Target, the protein component of bacterial ribonuclease P: MPRRARLGRGTELTACWEEGRKLRTPSLDLAWRANQAGHPRLGIVVPRFQQTAVARNRLRRRLREVLRRGPLHTLPPVDLVVRAKRTAYAASFAVLRAELTEATARIA

Starting antibody Fv: VH: QVQLVQSGAEVKKPGASVKVSCKASGYTSTDYDINWVRQAPGQGLEWMGDISTKKGSTQYDKKFQGRVTMTRDTSISTAYMELSRLRSDDTAVYYCARSSVRRRSEGKFPVWGQGTTVTVSS VL: DIQMTQSPSFLSASVGDRVTITCRASQGVSNGLAWYQQKPEKAPKRLIYAASNLESGVPSRFSGSGSGTEFTLTISSLQPEDFATYYCQQNEFYPYTFGQGTKLEIK

Predicted starting complex, target first:
Amino acid sequence: MPRRARLGRGTELTACWEEGRKLRTPSLDLAWRANQAGHPRLGIVVPRFQQTAVARNRLRRRLREVLRRGPLHTLPPVDLVVRAKRTAYAASFAVLRAELTEATARIA
Amino acid sequence: QVQLVQSGAEVKKPGASVKVSCKASGYTSTDYDINWVRQAPGQGLEWMGDISTKKGSTQYDKKFQGRVTMTRDTSISTAYMELSRLRSDDTAVYYCARSSVRRRSEGKFPVWGQGTTVTVSS
Amino acid sequence: DIQMTQSPSFLSASVGDRVTITCRASQGVSNGLAWYQQKPEKAPKRLIYAASNLESGVPSRFSGSGSGTEFTLTISSLQPEDFATYYCQQNEFYPYTFGQGTKLEIK
Repeated sequence: MPRRARLGRGTELTACWEEGRKLRTPSLDLAWRANQAGHPRLGIVVPRFQQTAVARNRLRRRLREVLRRGPLHTLPPVDLVVRAKRTAYAASFAVLRAELTEATARIA
Repeated sequence: QVQLVQSGAEVKKPGASVKVSCKASGYTSTDYDINWVRQAPGQGLEWMGDISTKKGSTQYDKKFQGRVTMTRDTSISTAYMELSRLRSDDTAVYYCARSSVRRRSEGKFPVWGQGTTVTVSS
Repeated sequence: DIQMTQSPSFLSASVGDRVTITCRASQGVSNGLAWYQQKPEKAPKRLIYAASNLESGVPSRFSGSGSGTEFTLTISSLQPEDFATYYCQQNEFYPYTFGQGTKLEIK
């Protein structure tokens, strides 16, 4: 993902959860709110859930790739945070892509 | 105190469209959402979607995606819901309801319009 | 989507009774739950927000409790004006969803 498309500050992530709209999928929680940047900005949160660092980094990379290949290009100007649930560690790439594609299509 | 006043009852034929208005008064902020909820006769409440009055962005329940359009005119503090290709099972009372995006302590939907009856008869 | 299931769907009670209505969410909604009262041909009126907060002007005989997936509305001593239909609504996750309603009628 381009550096400008990354949501980097903890306060901005918290603002999405506290003030934004939320949606829940089987593997993921999403929170978003309109921004002033004029383009989507994405945050990815992968809690450890007693998984190895390798597994955690793999899941983060898979979520980043799914978002980069589609939703990053079709989303309106929102700050979007995607948080993995425990079940996301066992989900296939195709499952994560299907869930994110459907969920982000609901974001106007 | 905020009031939401809706347009009057409508009678439509199948295949037509209806546009219901919802005017906010007694409140000057434009930073709120208008939600649309309908209720068929003898049935429960059904959320249809919402619109941000500040930004105009919308979210629709997938059941209505492709048939519903929610808009607003900030100059007159009015939101609109348009439902197209009407069917007899769209006969319902249509409500607007306000929610604040800035005041979490207020929760969602503290203020409701009086409702607009839409009858779709063949 | 998160389904909201109310129990019971229908309740017959007398003035002065204590009544309890439950609402179950198919997935956790934290405290993002409201309770509404609706009388015939009227808009819904919010009674409880954020699971347990009593709306201003609502009598103290109404109370709400619960979090996550299970919630309760209680009327401690039923009054004649309380015969109505009651709805729960989750408003934590889109799409916002209502329970099917509980009709409370006079015995």

The site centers on the target strand running through Arg21, Lys22, Leu23 and Arg24, with Trp32 nearby and helices contributing Glu18 and Arg106. Antibody residues carry H: or L: for the heavy or light chain and are numbered sequentially along each; target residues have no prefix. All structures and outcomes here are a model's predictions, plausible but untested by experiment. Each variant is compared with the reference, the best design so far.

The first variant combines H:D33L, H:S99T and L:E92S. H:Asp33 forms a salt bridge with Arg21 and L:Glu92 another with Lys22, while H:Ser99 has no steady contact. It ranks worse. The model cannot place it reliably, perhaps because two charge pairs disappear together.

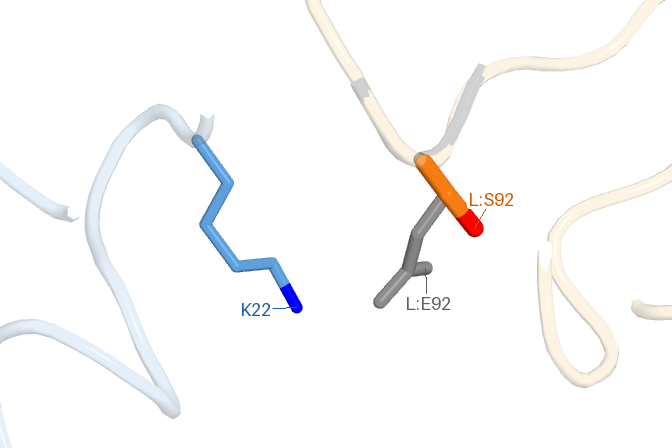
L:E92S overlaid on the reference pose near Lys22, with the old side chain gray, the new one orange and the target blue. Only one of the repeated predictions is pictured each time, with dashes for its possible hydrogen bonds; some don't hold up in repeat predictions, and the text doesn't count them.

H:D50W and L:E92Y put aromatics in place of two acids, which pair with Arg21 and Lys22 respectively. The calculation disfavors them. No clear pose emerges, suggesting that rings are poor substitutes for at least one of these charges.

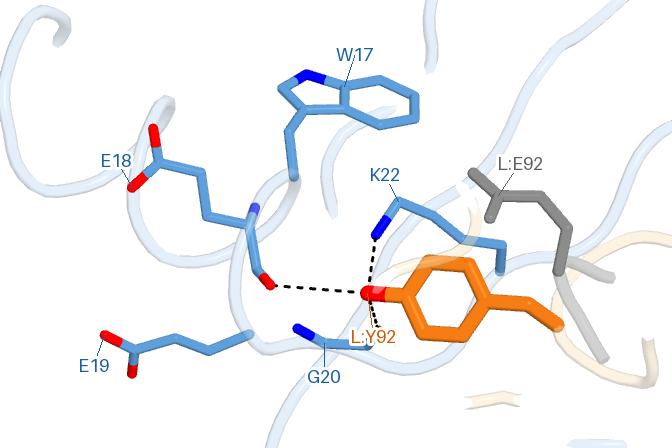
L:E92Y with Trp17, Glu18, Glu19 and Lys22.

H:D33W comes with H:Q59E, altering one salt bridge to Arg21 and a glutamine that hydrogen-bonds to Arg21 and lies against it and Trp32. This ranks worse. The docking is uncertain, and the new acid apparently does not make up for what is removed.

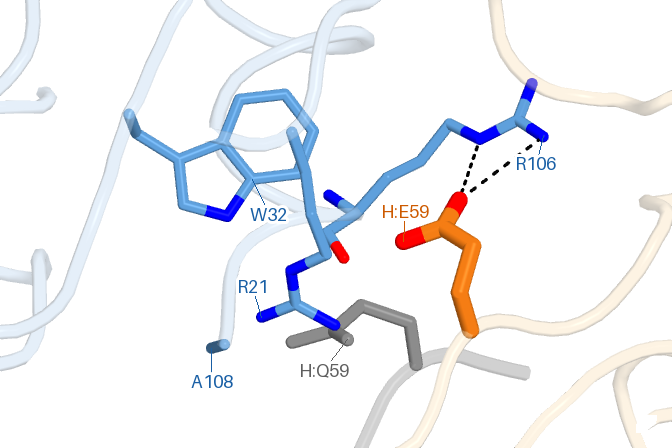
H:Q59E among Arg21, Trp32, Arg106 and Ala108.

In H:K55Y with L:E92F, the original lysine rests on Ala34 and the glutamate pairs with Lys22. The variant is disfavored and has no dependable pose. Loss of the salt bridge is a plausible cause, though the tyrosine may contribute.

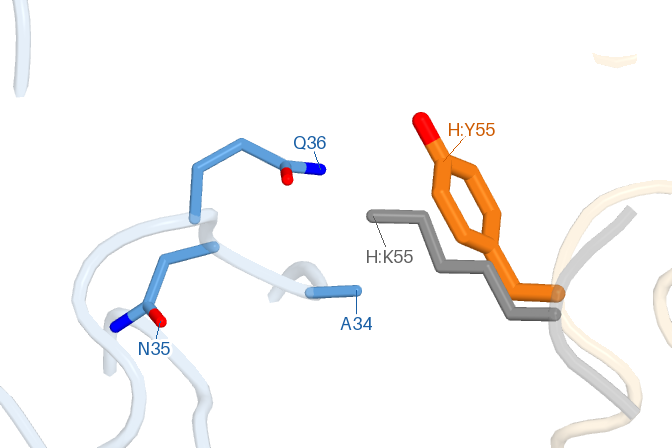
H:K55Y overlaid on the reference pose beside Ala34, Asn35 and Gln36.

H:Q59M and L:F93W change the glutamine against Arg21 and Trp32 and the phenylalanine lying across Lys22, Leu23 and Arg24. The pair ranks far better and becomes the reference. L:Trp93 keeps the strand contacts and reaches Trp17 and Asp29 too. H:Met59 gives up the Arg21 hydrogen bond and settles against Trp32 and Arg106, while the H:Tyr60 backbone gains a hydrogen bond to Arg106. L:Asp1 loses its salt bridge to Arg106, and L:Gln27 its packing on Arg24. The larger ring and the flexible, nonpolar methionine probably bury more surface, but their contributions cannot be separated.

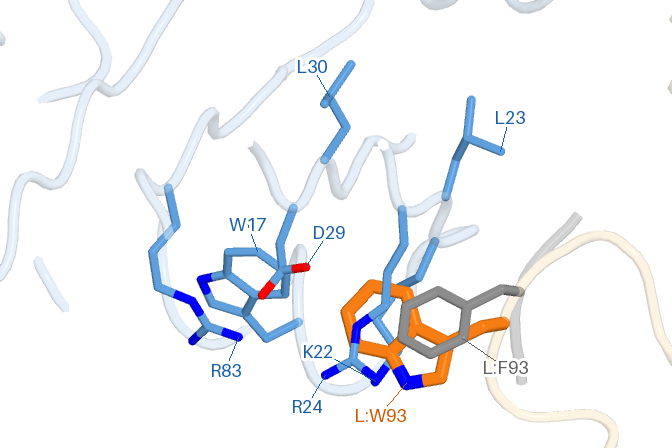
L:F93W with Trp17, Lys22, Leu23, Arg24 and Asp29.

Next, L:E92V removes the Lys22 salt bridge, and L:Y94E replaces a tyrosine that hydrogen-bonds to Arg21, contacts Trp32 and pairs backbone to backbone with Lys22. The result ranks far worse. With no trustworthy pose, the inference is only that an acid two residues along does not rescue these losses.

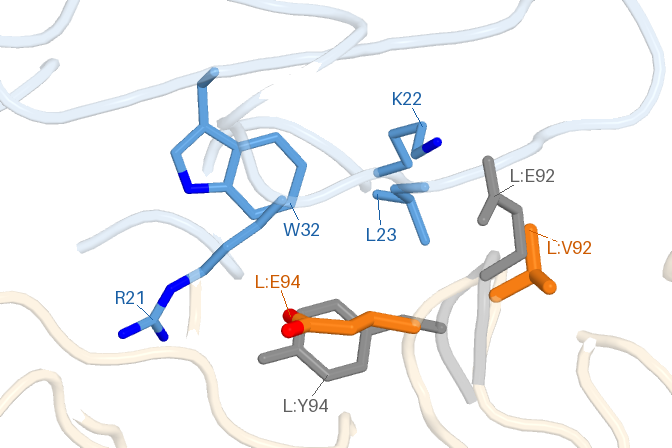
L:Y94E and L:E92V with Arg21, Lys22, Leu23 and Trp32.

L:E92S and L:Y94P change those same partners of Lys22 and Arg21. They are strongly disfavored, and the placement is unresolved. Proline lacks an amide hydrogen and restricts the backbone, so it may spoil the pairing with Lys22 on top of the lost charge.

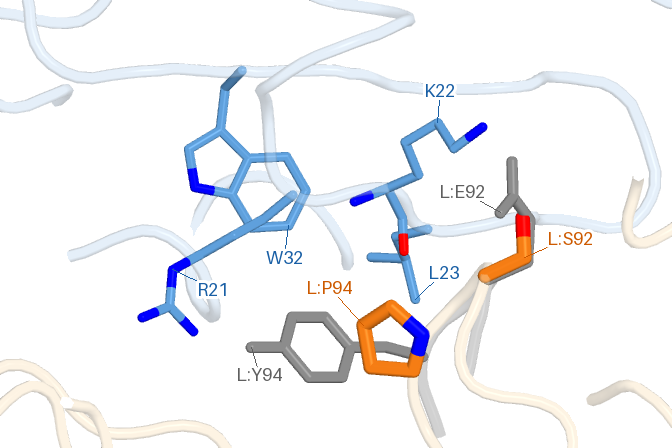
L:Y94P and L:E92S overlaid on the reference pose near Arg21, Lys22 and Trp32.

H:D33M, H:S52I and H:K55S replace an acid paired with Arg21, a serine grazing that arginine and the lysine on Ala34. The calculation favors this variant, and all three mutations carry forward. H:Ile52 now packs against Arg21, H:Met33 only brushes it, and H:Ser55 has no steady partner. Arg21 also gains contact with H:Met59 and a hydrogen bond from the H:Ser57 backbone. H:Arg103 bonds to the Trp17 backbone, while L:Tyr94 leaves Trp32. Arginine offers a long stem and a flat face for packing, and enclosing it seems to outweigh one lost salt bridge while H:Asp50 remains.

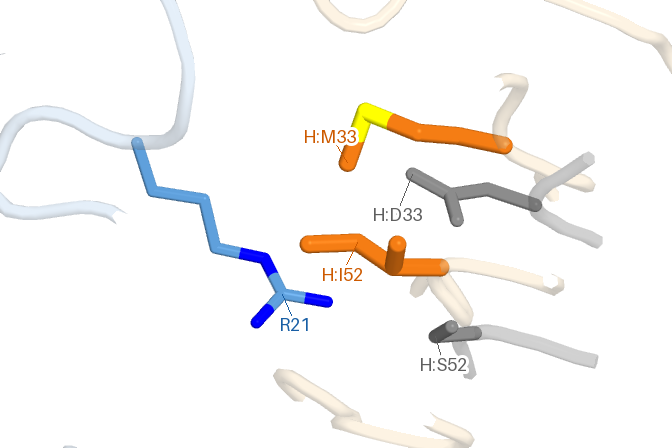
H:D33M and H:S52I around Arg21.

H:V101S, L:E92N and L:Y94F alter a light touch on Glu19, the Lys22 salt bridge and the tyrosine bonded to Arg21. This combination ranks far worse and yields no reliable complex. Asparagine is polar but neutral, so the missing charge is again a suspect.

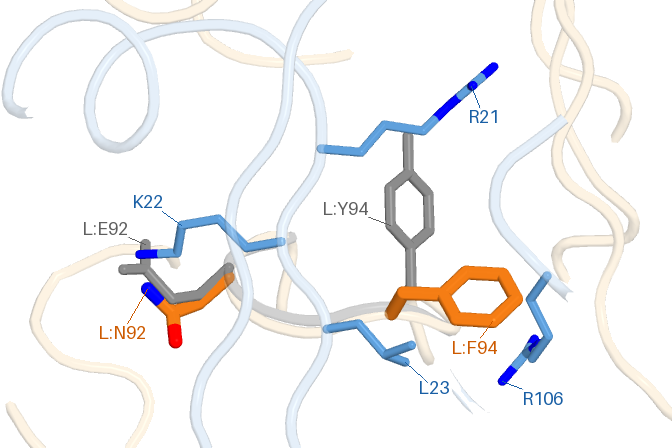
L:Y94F and L:E92N overlaid on the reference pose near Arg21, Lys22 and Arg106.

L:Q27A and L:W93R replace a glutamine skimming Arg24 and the tryptophan covering Lys22 through Arg24 and Asp29. The calculation strongly disfavors the pair. The antibody adopts a different pose, in which neither new residue holds a contact. Likely a broad packing surface is lost, and a positive charge suits this basic strand poorly.

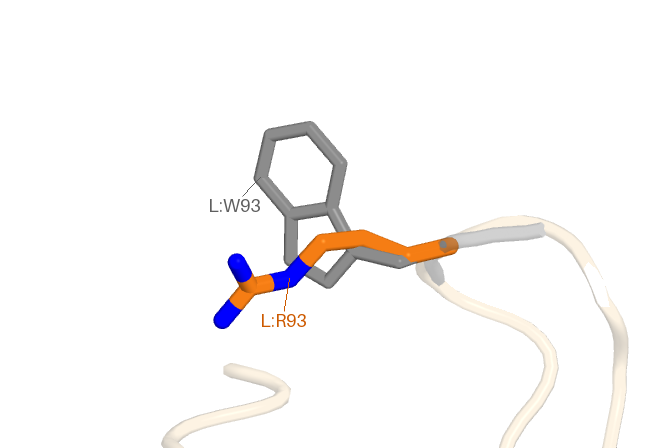
L:W93R, with the reference antibody overlaid on the variant's pose and no target residue near enough to draw.

H:S105R changes a serine with no steady contact, and L:Y94I the tyrosine that engages Arg21 and the Lys22 backbone. The variant ranks better and is the new reference. L:Ile94 retains the Arg21 packing and the backbone bond, so the tyrosine's hydrogen bond to Arg21 looks dispensable. H:Arg105 finds no lasting partner, and L:Gln27 gains a hydrogen bond to Arg24. However, H:Arg103 loses its bond to Gly20 and its packing on Lys22, and H:Arg104 approaches the like charge of Lys22. These mixed changes do not clearly explain the gain.

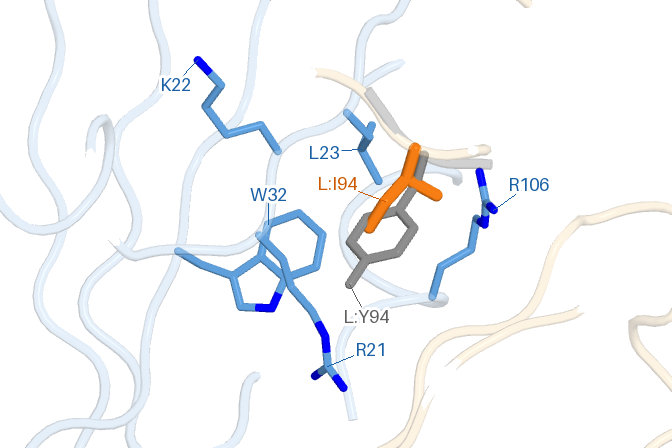
L:Y94I with Arg21, Lys22, Leu23, Trp32 and Arg106.

H:V101H and L:I94D exchange the valine grazing Glu19 and the isoleucine against Arg21. This is disfavored. H:His101 still only grazes Glu19, whereas L:Asp94 keeps the isoleucine's contacts and adds a salt bridge to Arg21 and another bond to the Lys22 backbone. Elsewhere, L:Asp1 regains Arg106, L:Gln27 shifts its hydrogen bond from Arg24 to Lys85, and H:Arg103 loses Trp17. The contacts alone do not account for the drop; stripping water from the aspartate may cost more than its bonds return.

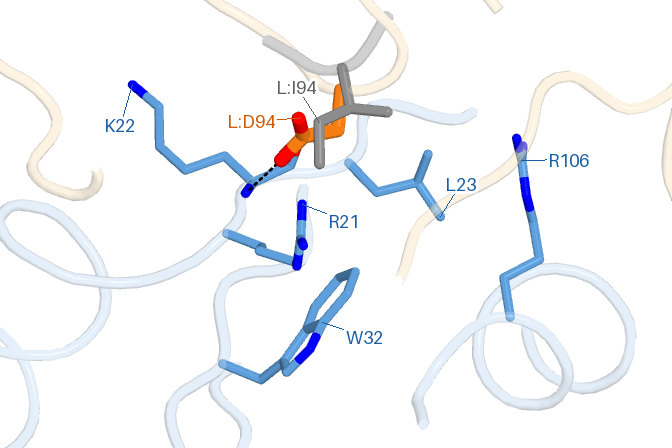
L:I94D with Arg21, Lys22, Leu23, Trp32 and Arg106.

H:I51E, at a residue in marginal contact with Arg21, accompanies L:E92S at the Lys22 salt bridge. Together they rank far worse, with no settled pose. Besides the lost pairing, a charge at a position that usually faces the antibody's core may be disruptive.

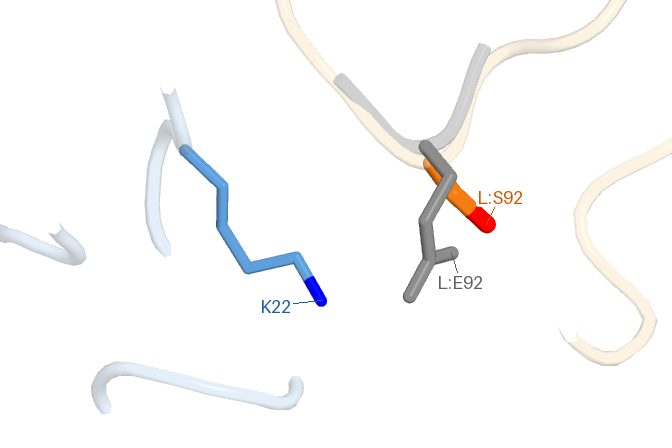
L:E92S overlaid on the reference pose beside Lys22.

H:V101G and H:R104W replace the valine near Glu19 and an arginine close to the positive Lys22. The ranking is essentially unchanged, so the reference stays. H:Gly101 has no steady contact, while H:Trp104 lies on Glu18 and hydrogen-bonds to its backbone. H:Arg103 loses its bond to Trp17, and gains and losses may simply cancel.

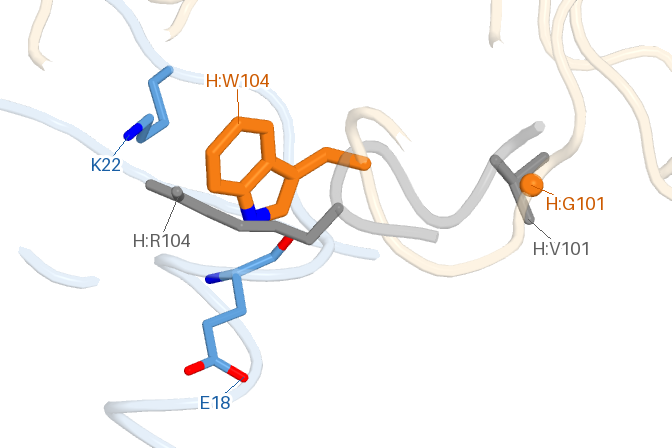
H:R104W and H:V101G with Glu18 and Lys22.

H:S57G and H:T58F alter a serine hydrogen-bonded to Arg21 and the Ala108 backbone, and a threonine that just reaches both residues. The variant ranks worse. H:Gly57 keeps only the backbone bond to Arg21, and H:Phe58 leans on Ala108. That packing apparently does not repay the loss of the serine hydroxyl.

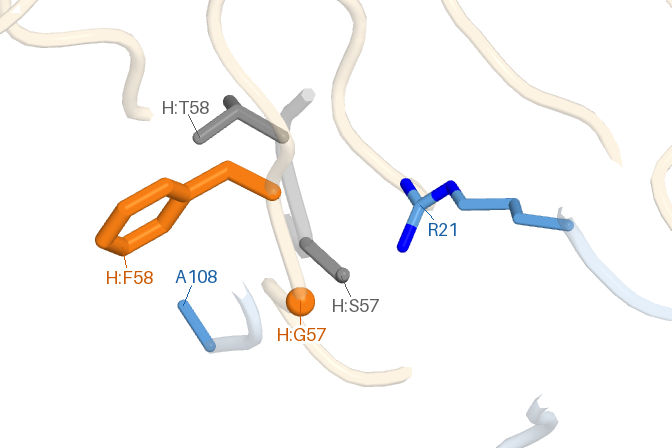
H:S57G and H:T58F with Arg21 and Ala108.

H:S57E changes the same hydrogen-bonding serine, and L:W93Y the tryptophan spanning the strand and Asp29. They are heavily disfavored. H:Glu57 makes only glancing contacts with Arg21, Ala34, Pro76 and Val78. L:Tyr93 still covers the strand and hydrogen-bonds to Arg24, but misses Asp29. Either the lost serine bonds or the smaller ring could be responsible.

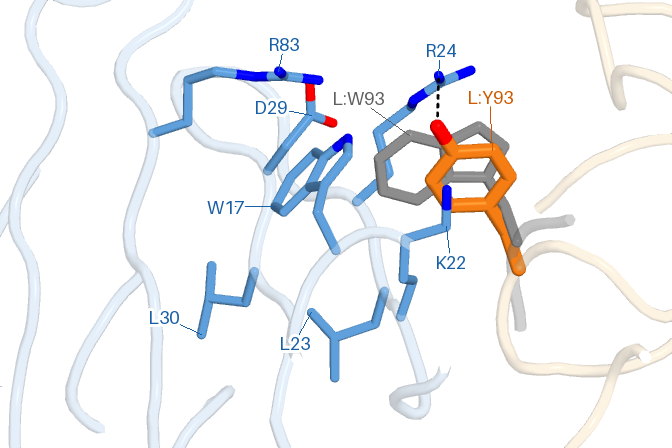
L:W93Y with Lys22, Leu23, Arg24 and Asp29.

H:R102K swaps an arginine that scarcely meets Glu19, while L:E92S removes the acid facing Lys22. The variant ranks far worse and cannot be placed with confidence. Since the heavy-chain mutation is conservative and peripheral, the glutamate's loss is the likelier cause.

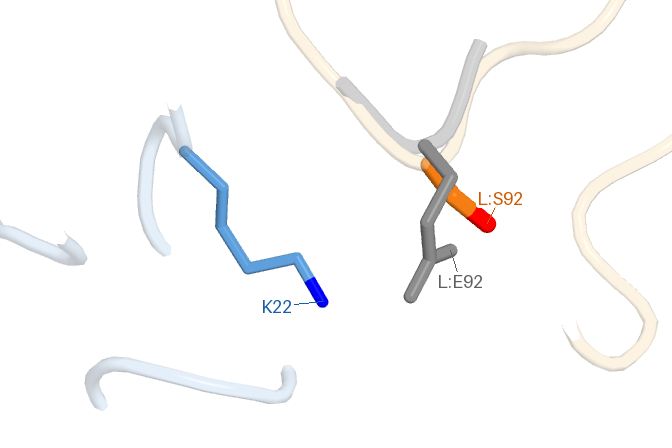
L:E92S and Lys22, with the variant superposed on the reference pose.

The best design overall: VH: QVQLVQSGAEVKKPGASVKVSCKASGYTSTDYMINWVRQAPGQGLEWMGDIITKSGSTMYDKKFQGRVTMTRDTSISTAYMELSRLRSDDTAVYYCARSSVRRRREGKFPVWGQGTTVTVSS VL: DIQMTQSPSFLSASVGDRVTITCRASQGVSNGLAWYQQKPEKAPKRLIYAASNLESGVPSRFSGSGSGTEFTLTISSLQPEDFATYYCQQNEWIPYTFGQGTKLEIK

It carries H:D33M, H:S52I, H:K55S, H:Q59M, H:S105R, L:F93W and L:Y94I. It ranks far better than the start, and its interface is predicted with confidence.

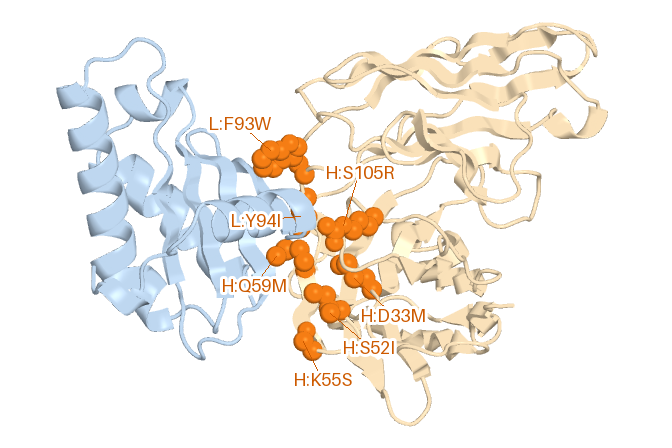
The whole final complex, with the target pale blue, the antibody pale orange and the mutated side chains as orange spheres.

The predictions favor a binder that grips the strand from Arg21 to Arg24 with both charge and packing. In the light chain, that means glutamate at L:92 facing Lys22, tryptophan at L:93 spanning the strand to Asp29, and an uncharged residue such as isoleucine at L:94, touching Arg21 while its backbone pairs with Lys22. Every variant lacking L:Glu92 loses a reliable pose, although none changes it alone.

In the heavy chain, the favored arrangement surrounds Arg21 with an acid at H:50, a small hydrogen-bonding serine at H:57 and nonpolar side chains at H:52 and H:59, the latter also reaching Trp32 and Arg106. H:101 and H:104 appear more tolerant. Bearing in mind that the mutations come in groups, the calculation argues against neutralizing L:92, putting a positive charge or smaller ring at L:93, replacing H:Ser57, or adding acids around Arg21 merely because the site is basic.